# Fitting an antibody to benzoyl-CoA oxygenase component A

The surface this antibody covers on benzoyl-CoA oxygenase component A, from Thermosediminibacteraceae, is a mix of short helices and loops, with exposed hydrophobic side chains beside a run of glutamates. Every structure and binding outcome here comes from computed models, with nothing measured.

The target sequence: MLVIDKTECIGCGTCFHLCPFDAIKEKHYGGKEIYEVIEESCMECLLCLKACPLRAVNWKEEDFERWDSVDKVC

The starting antibody Fv: VH: QVQLQQPGTDLVKPGASVKLSCKASGYTFTHHLMHWVKQRPGQGLEWIGNIRPKSDKINQNEKFKNKATLTVDKSSSTAYMHLSSLTSEDSAVYYCAIKRYGVLYWGQGTTLTVSS VL: DIVMTQSQKFMSTSVGDRVSVTCKASQNIYEVVAWYQQKPGQSPKALIYSADMRASGVPDRFTGSGSGTDFTLTISDVQSEDLTEYFCEQNFSLPMTFGGGTKLEIK

This is the structural model for those sequences.
């Protein structure tokens, strides 16, 4: 799944404004505004990944060795 | 390792209904959108819709809203597409596919023949 | 709906040549294009995503390029197994839509 690294995100909003499926949501973290991918709305078009100036959007590779939210080895 | 197993053929009469199956393996079924695509010679590929197995959320091509119904059975990791009121225009190869890292990974397809 | 146009239905080439298959979108879709190969009687196989990224296991001779509305799949050093059909796909807007396909044939 696509994940925005909340520590890398500067809150520029590029991904939010570009997402054609409205799958990006503004969040408040550490006293500033950042963005988060809403899995339920994401169509995996990868535009946000390619457009992010800080490359904060990525695949969570650990999730593919085993399904989803199970926290485990990378 | 990802496998989407579909029956190779199905033969049905006009006016009938059919339920096409897609058995998934090699990945966690609830983590990926299941897409359905129709392919006819000369008509190209048409996206029918998708279903998110975790929530049963459906996005469907308006062209197919009264033709196709998408469901899943999470316990058997199987996706289904029900086609109603079959005509010769429904004779096609129907693929299931998962969207993974920006591309579709396709099942083997079911060839549906609607004979008059 | 976004129309994806592959203007050439057939293209002639020879083994060892360089050939380019084109796809044109009816509106700006940025880089939200994938390319697929389909052999007769088989299901499509993913080649390229995000306009220029090779899918896993795809040989280096397949490259993608373009952005906006004009996209190209280039096959360098064409092999005999490459003489088959190719189509583009957009996932920028639902419904997802496909190009009509381009079949590479031996010259």
């Amino acid at each position: 799944m696509l994940v925005i690294d909340k520590t890398e995100c500067i809150g520029c909003g590029t991904c939010f404004h570009l997402c054609p499926f409205d799958a990006i949501k503004e969040k408040h973290y550490g006293g500033k505004e950042i963005y988060e991918v809403i899995e339920e709305s994401c169509m995996e078009c990868l535009l946000c990944l390619k457009a992010c100036p800080l490359r904060a959007v990525n695949w969570k590779e650990e999730d593919f060795e085993r399904w989803d939210s199970v926290d485990k080895v990378c | 390792q990802v496998q989407l197993q579909q029956p190779g053929t199905d033969l049905v009469k006009p006016g009938a209904s059919v339920k096409l199956s897609c058995k998934a393996s090699g990945y966690t079924f609830t983590h990926h959108l299941m897409h359905w695509v129709k392919q006819r010679p000369g008509q190209g590929l048409e996206w029918i819709g998708n279903i998110r197995p975790k929530s049963d959320k459906i996005n469907q091509n308006e062209k197919f809203k009264n033709k196709a119904t998408l469901t899943v059975d999470k316990s058997s990791s199987t996706a289904y597409m029900h086609l109603s009121s079959l005509t010769s225009e429904d004779s096609a190869v129907y693929y299931c596919a998962i969207k993974r890292y920006g591309v579709l990974y396709w099942g083997q397809g079911t060839t549906l023949t609607v004979s008059s | 709906d976004i129309v994806m146009t592959q203007s050439q239905k057939f293209m002639s080439t020879s083994v060892g040549d360089r050939v380019s298959v084109t796809c044109k979108a009816s509106q700006n879709i940025y880089e939200v294009v994938a390319w697929y190969q389909q052999k007769p009687g088989q299901s499509p196989k993913a080649l390229i995503y995000s306009a220029d990224m090779r899918a896993s296991g795809v040989p280096d001779r397949f490259t993608g390029s373009g952005s906006g509305t004009d996209f190209t799949l280039t096959i360098s050093d064409v092999q005999s197994e490459d003489l088959t059909e190719y189509f583009c796909e957009q996932n920028f807007s639902l419904p997802m839509t496909f190009g009509g396909g381009t079949k590479l044939e031996i010259k």

Numbering is sequential along each chain shown. Antibody residues are marked heavy-chain or light-chain, and the residues they contact are the target's.

At the start, the light chain covers L18, P20, F21, C45, L46, L47 and K50. The heavy chain reaches E39, E40, C42 and W59, and the two meet over M43. Each mutant is built on the running best and compared with it.

## The patch around L18 and L47

Would heavy-chain Y27L + light-chain Y30R be expected to raise or lower binding? Neither; predicted binding is about the same. Light-chain R30 lies against L18 and L47 as the tyrosine did, plausibly using its long aliphatic stem. Heavy-chain L27 only grazes E65. Some extra packing appears elsewhere, but the starting design remains the running best.

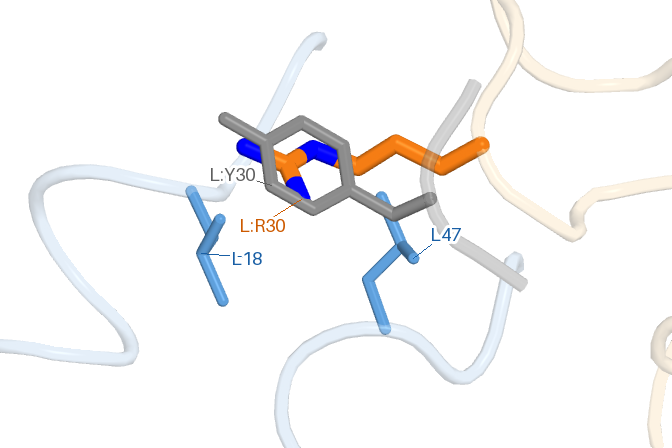
Light-chain Y30R beside target L18 and L47, with the old side chain gray, the new one orange and target residues blue. Only one of the repeated predictions is pictured each time, with dashes for its possible hydrogen bonds; some don't hold up in repeat predictions, and the text doesn't count them.

Does heavy-chain H32F + heavy-chain K99Y + light-chain Y30S improve or worsen predicted binding? It worsens it in the models. Heavy-chain F32 gains contact with W59, but heavy-chain Y99 only skims E44, and the small light-chain S30 keeps L47 while losing L18. Heavy-chain K54 also ends up near the like-charged K60. Lost coverage and repulsion may both contribute.

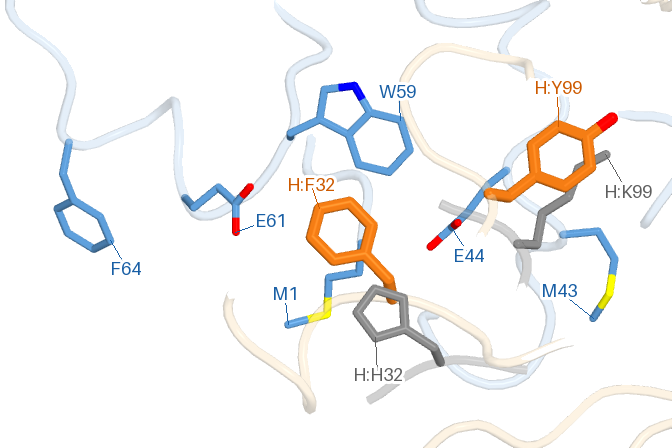
Heavy-chain H32F + K99Y with target M43, E44, W59 and E61.

## The light chain over F21 and C45

Is light-chain S93H + L94P expected to be a better binder than the running best? No, it is predicted to be far poorer. Light-chain L94 had rested on F21, which light-chain S93 brushed, and the mutant cannot be placed reliably on the target. Proline may distort CDR-L3 as well as removing the leucine, though the two swaps cannot be separated.

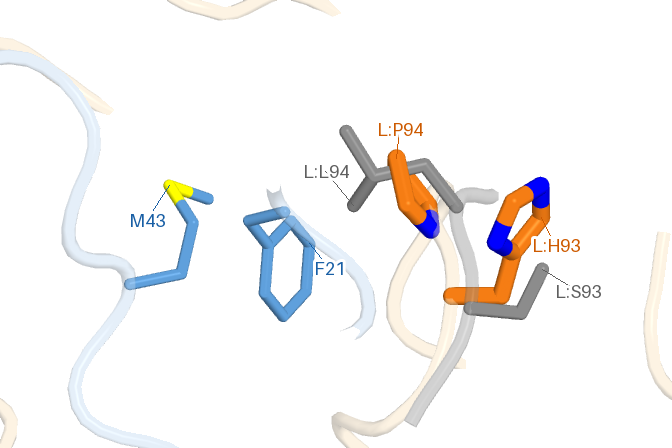
Light-chain S93H + L94P with target F21 and M43.

Imagine heavy-chain N59A + light-chain V32L + light-chain S93F: how would its predicted affinity compare? The modelled affinity is much lower, again with no trustworthy pose. Light-chain V32 had fitted against C45 and L47, while the other two positions made only glancing contact with M43 and F21. The larger side chains may crowd the interface, but there are no dependable new contacts to check.

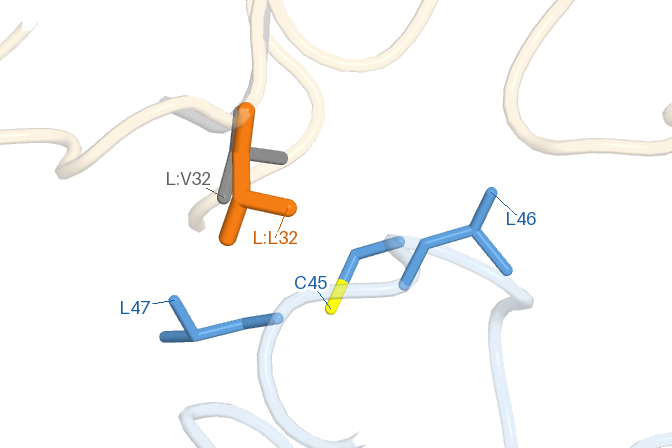
Light-chain V32L, overlaid on the earlier pose, with target C45, L46 and L47.

## Around L46, L47 and K50

Is heavy-chain H31N + heavy-chain K99R + light-chain S50F predicted to raise or lower binding? It is expected to raise it, and all three swaps carry forward. Light-chain S50 had a backbone hydrogen bond with K50; the phenylalanine instead spreads across L46, L47 and K50, a natural fit for two leucines and a lysine's stem. Heavy-chain R99 settles against E44, which the lysine hardly reached, and heavy-chain N31 brushes E62. Together these seem to outweigh losing the salt bridge between light-chain D52 and K50.

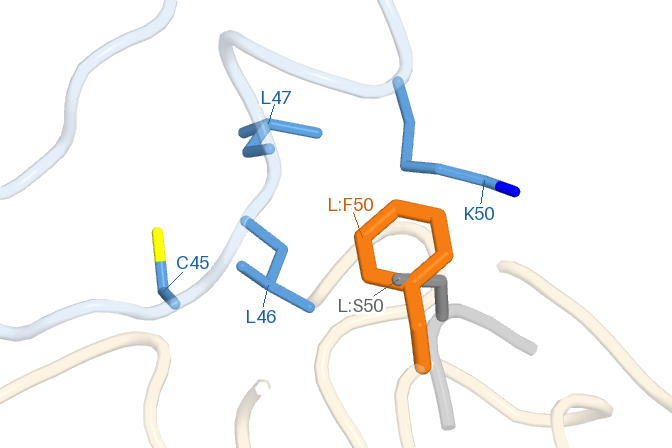
Light-chain S50F with target C45, L46, L47 and K50.

Does heavy-chain G26L + G102R help or hurt? It hurts predicted binding. Heavy-chain L26 finds no steady partner. Heavy-chain R102 packs against L46 and forms a salt bridge with E62, where glycine had only skirted E44 and L46. But the antibody shifts: despite new contacts with E61, heavy-chain Y101 leaves W59 and light-chain Y49 leaves L46. The arginine may need more room than the original pose allows.

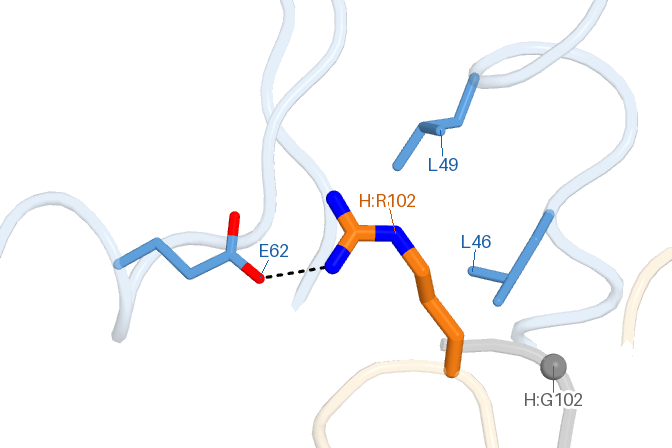
Heavy-chain G102R with target L46, L49 and E62, the old binder overlaid on the new pose.

On this background, is heavy-chain Y27L + light-chain Y30R expected to make a better binder? Yes, it is predicted to, and it becomes the running best. Light-chain R30 again takes over the tyrosine's contacts with L18 and L47, heavy-chain L27 now grazes E62, and light-chain L94 adds M43. These small changes hardly explain the gain, but a pair that was neutral earlier can evidently fare differently once other positions change.

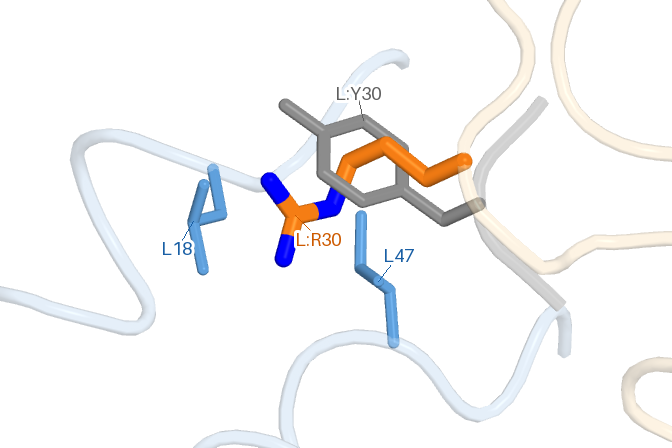
Light-chain Y30R with target L18 and L47.

How would modelled affinity compare with heavy-chain Y101L + light-chain F92W? It is expected to be lower. Heavy-chain Y101 spans L46 and W59, whereas leucine reaches only W59. Light-chain W92 keeps the phenylalanine's contact with P20 and adds L47, which apparently does not compensate for giving up the tyrosine's broad ring.

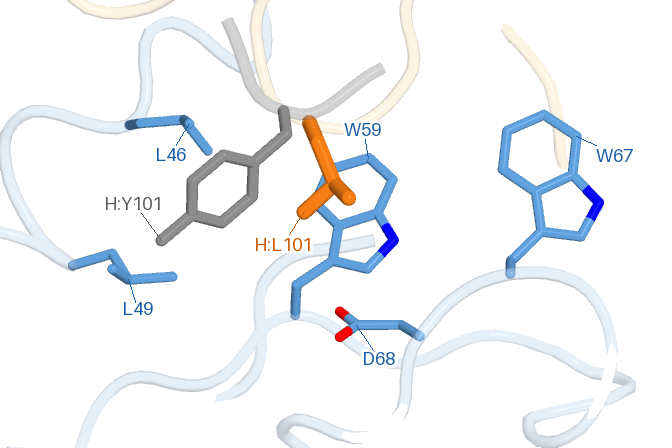
Heavy-chain Y101L with target L46, L49, W59 and W67.

## The glutamates under the heavy chain

Would heavy-chain K54T + heavy-chain S55T + light-chain S93N be expected to raise or lower binding? It is predicted to lower it. The salt bridge from heavy-chain K54 to E39 becomes a hydrogen bond from neutral threonine, probably a poorer match for this acidic stretch. The other swaps stay peripheral, near E40 and near P20 and F21. Hydrogen bonds from heavy-chain H32 to E62 and heavy-chain K57 to the E40 backbone also disappear.

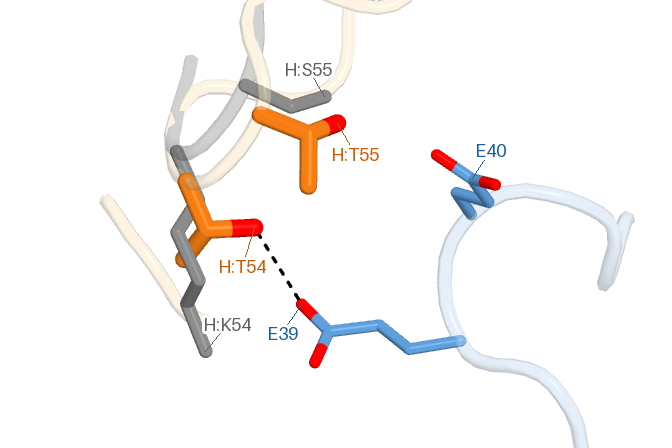
Heavy-chain K54T + S55T with target E39 and E40.

Does heavy-chain H32D + light-chain Y49T improve or worsen computed binding? The prediction is that it worsens it. Heavy-chain H32 had packed against E62 and hydrogen-bonded to it; aspartate, which shares the glutamate's charge, makes no lasting contact. Light-chain T49 scarcely reaches L46, which the tyrosine covered. The pose moves, and new contacts with S41 and K50 do not appear to make up the loss.

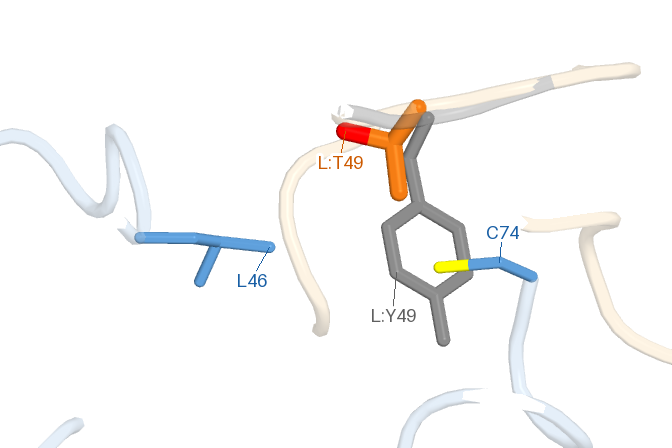
Light-chain Y49T with target L46 and C74, the old binder overlaid on the new pose.

Is heavy-chain R52E + light-chain L94A predicted to be the better binder? No, it is far poorer in the models, which find no convincing pose. Heavy-chain R52 had hydrogen-bonded to the backbone of E39 and C42 while lying against E39 and E40. Glutamate cannot donate those bonds and puts negative charge beside negative charge. Alanine, meanwhile, is likely too short to cover F21 and M43 as light-chain L94 did. Either loss could be serious.

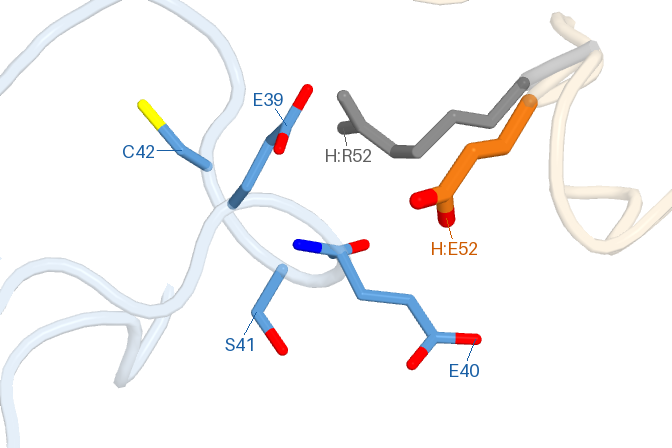
Heavy-chain R52E, overlaid on the earlier pose, with target E39, E40, S41 and C42.

Picture a version differing only by heavy-chain T28Q + light-chain I29V: where does its predicted affinity land? Higher, as modelled, so both swaps are kept. Heavy-chain Q28 retains the threonine's backbone hydrogen bond with E62 and adds packing there, while heavy-chain N31 picks up M1. Light-chain position 29 has no steady target contact before or after. The longer glutamine is the visible explanation, although an indirect effect of the valine is possible.

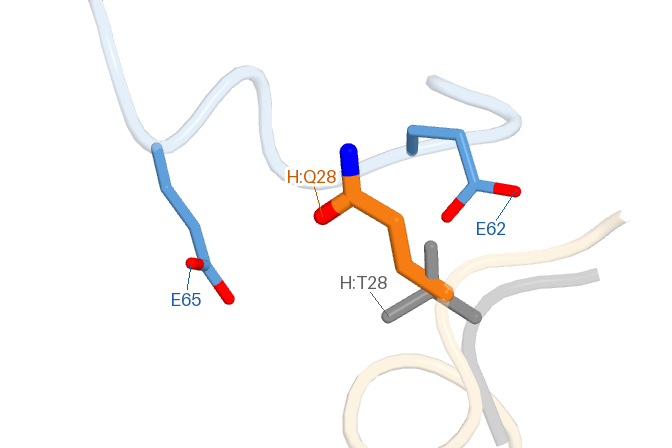
Heavy-chain T28Q with target E62 and E65.

## Around E62, M43 and L46

Would heavy-chain N31Y + N59Y + Y101L be expected to raise or lower binding? Lower it, the models predict. Heavy-chain Y31 touches M1, K60, E61 and E62 but gives up the asparagine's hydrogen bond to E62, and heavy-chain Q28 and H32 lose theirs too. Heavy-chain Y59 stays on M43 and bonds to the E40 backbone, while heavy-chain K57 stops doing so. Heavy-chain L101 again misses L46. Wider contact seems a poor trade for these specific interactions.

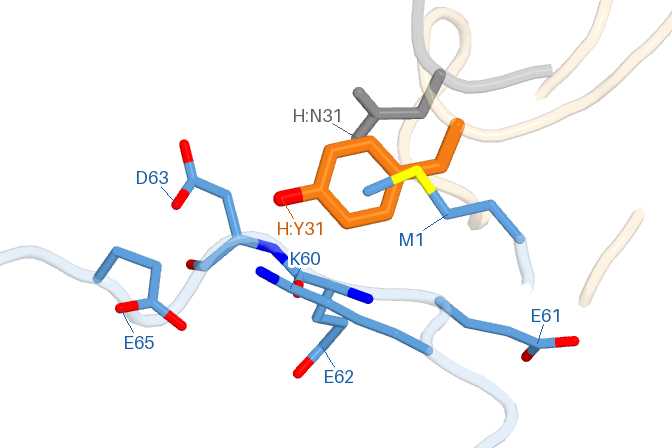
Heavy-chain N31Y with target M1, K60, E61 and E62.

Does heavy-chain N31H + heavy-chain H32N + light-chain N91L help or hurt? It hurts predicted binding badly. Light-chain N91 had hydrogen-bonded to the M43 backbone; leucine has no polar side-chain group and rests on C45 instead. Heavy-chain H31 moves its hydrogen bond from E62 to E39, while heavy-chain N32 still bonds to E62 but loses the histidine's packing. CDR-H3 gains contacts, including a salt bridge to E62, yet heavy-chain Q28, K54 and K57 lose their polar links.

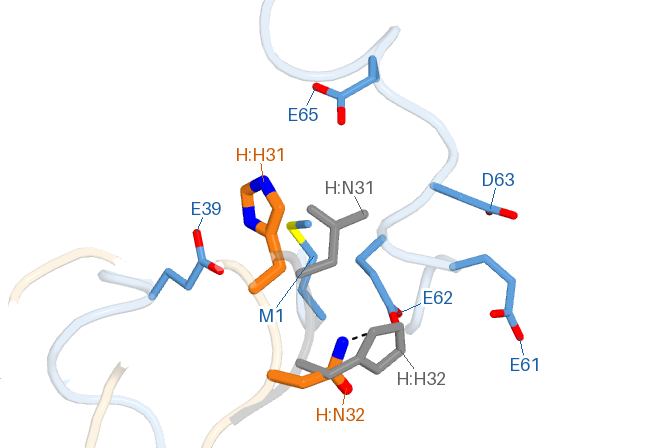
Heavy-chain N31H + H32N with target M1, E39, E61 and E62.

Does heavy-chain Y101I + light-chain N91F outdo the running best? No, it is predicted to bind far more weakly. Isoleucine, like leucine, keeps W59 and loses L46. Light-chain F91 trades the M43 hydrogen bond for contact with C45, and heavy-chain Q28 and N31 lose their bonds to E62. Both hydrophobic replacements of light-chain N91 accompany large drops, suggesting its hydrogen bond matters, though neither was tested alone.

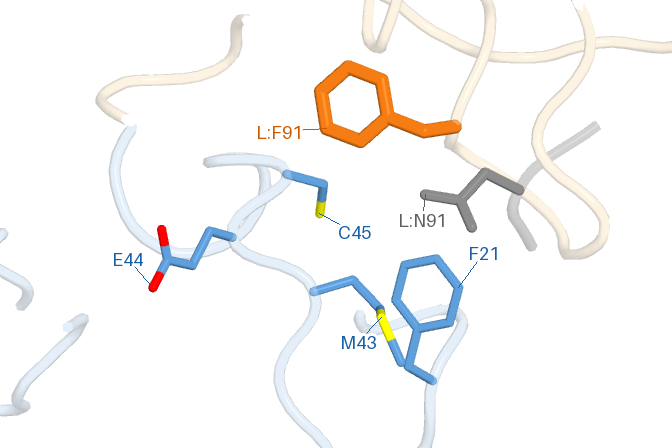
Light-chain N91F with target F21, M43, E44 and C45.

What happens to predicted affinity with heavy-chain L27F + heavy-chain S55G + light-chain Y49L? The computed affinity falls sharply. The heavy-chain swaps remove faint contacts with E62 and E40, and light-chain L49, like threonine before it, hardly reaches L46. The antibody shifts, bringing heavy-chain Y101 onto W67 but breaking hydrogen bonds to E62 and the salt bridge from heavy-chain R100 to E61. The light-chain tyrosine may help hold the pose, since both mutants replacing it move.

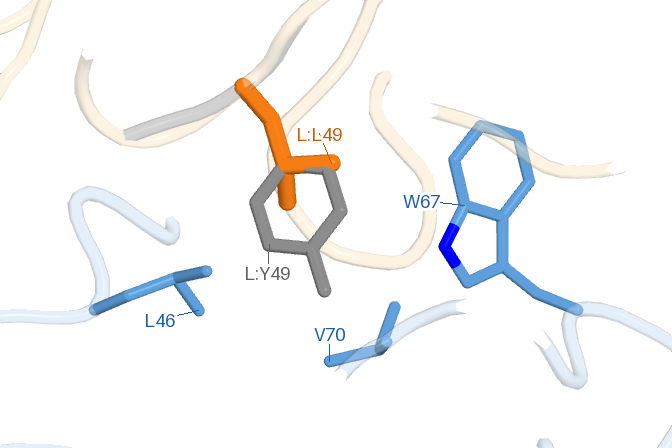
Light-chain Y49L with target L46, W67 and V70, the old binder overlaid on the new pose.

## What this target wants

The best design overall carries heavy-chain Y27L + T28Q + H31N + K99R and light-chain I29V + Y30R + S50F. It is predicted to bind far better than the start, with a confidently modelled interface.

Its sequence: VH: QVQLQQPGTDLVKPGASVKLSCKASGLQFTNHLMHWVKQRPGQGLEWIGNIRPKSDKINQNEKFKNKATLTVDKSSSTAYMHLSSLTSEDSAVYYCAIRRYGVLYWGQGTTLTVSS VL: DIVMTQSQKFMSTSVGDRVSVTCKASQNVREVVAWYQQKPGQSPKALIYFADMRASGVPDRFTGSGSGTDFTLTISDVQSEDLTEYFCEQNFSLPMTFGGGTKLEIK

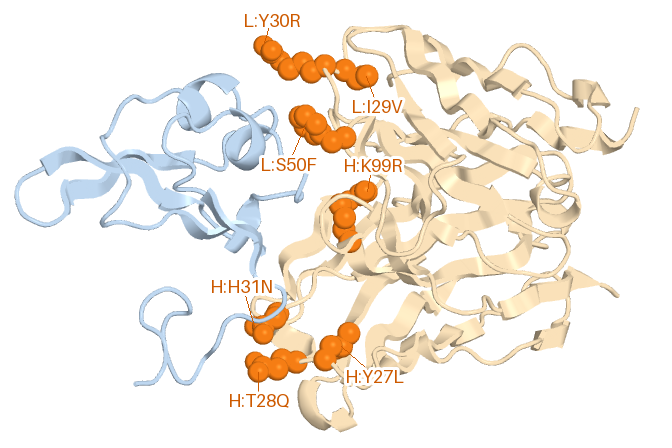
The final complex, with the target pale blue, the binder pale orange and side chains that differ from the start as orange spheres.

Because swaps came in groups, the preference at any one position is an inference. Over the hydrophobic surface, the predictions favor aromatic rings: light-chain Y49 on L46, light-chain F50 across L46, L47 and K50, light-chain F92 on P20 and L47, and heavy-chain Y101 spanning L46 and W59. They also favor keeping compact light-chain V32 against C45 and L47, and light-chain L94 over F21 and M43. Light-chain position 30 accommodates a long side chain, tyrosine or arginine, by L47.

Along the acidic surface, the predictions favor positive charges and hydrogen-bonding groups. Heavy-chain R52, K54 and K57 serve E39, E40 and C42; heavy-chain R99 and R100 meet E44 and E61; and heavy-chain Q28, N31 and H32 gather around E62. Between the two surfaces, light-chain N91 supplies a polar partner for the M43 backbone.

The models argue against acidic residues facing the glutamates, hydrophobic replacements for light-chain N91, smaller side chains in place of the tyrosines on L46, and added bulk that gains a contact while displacing established ones.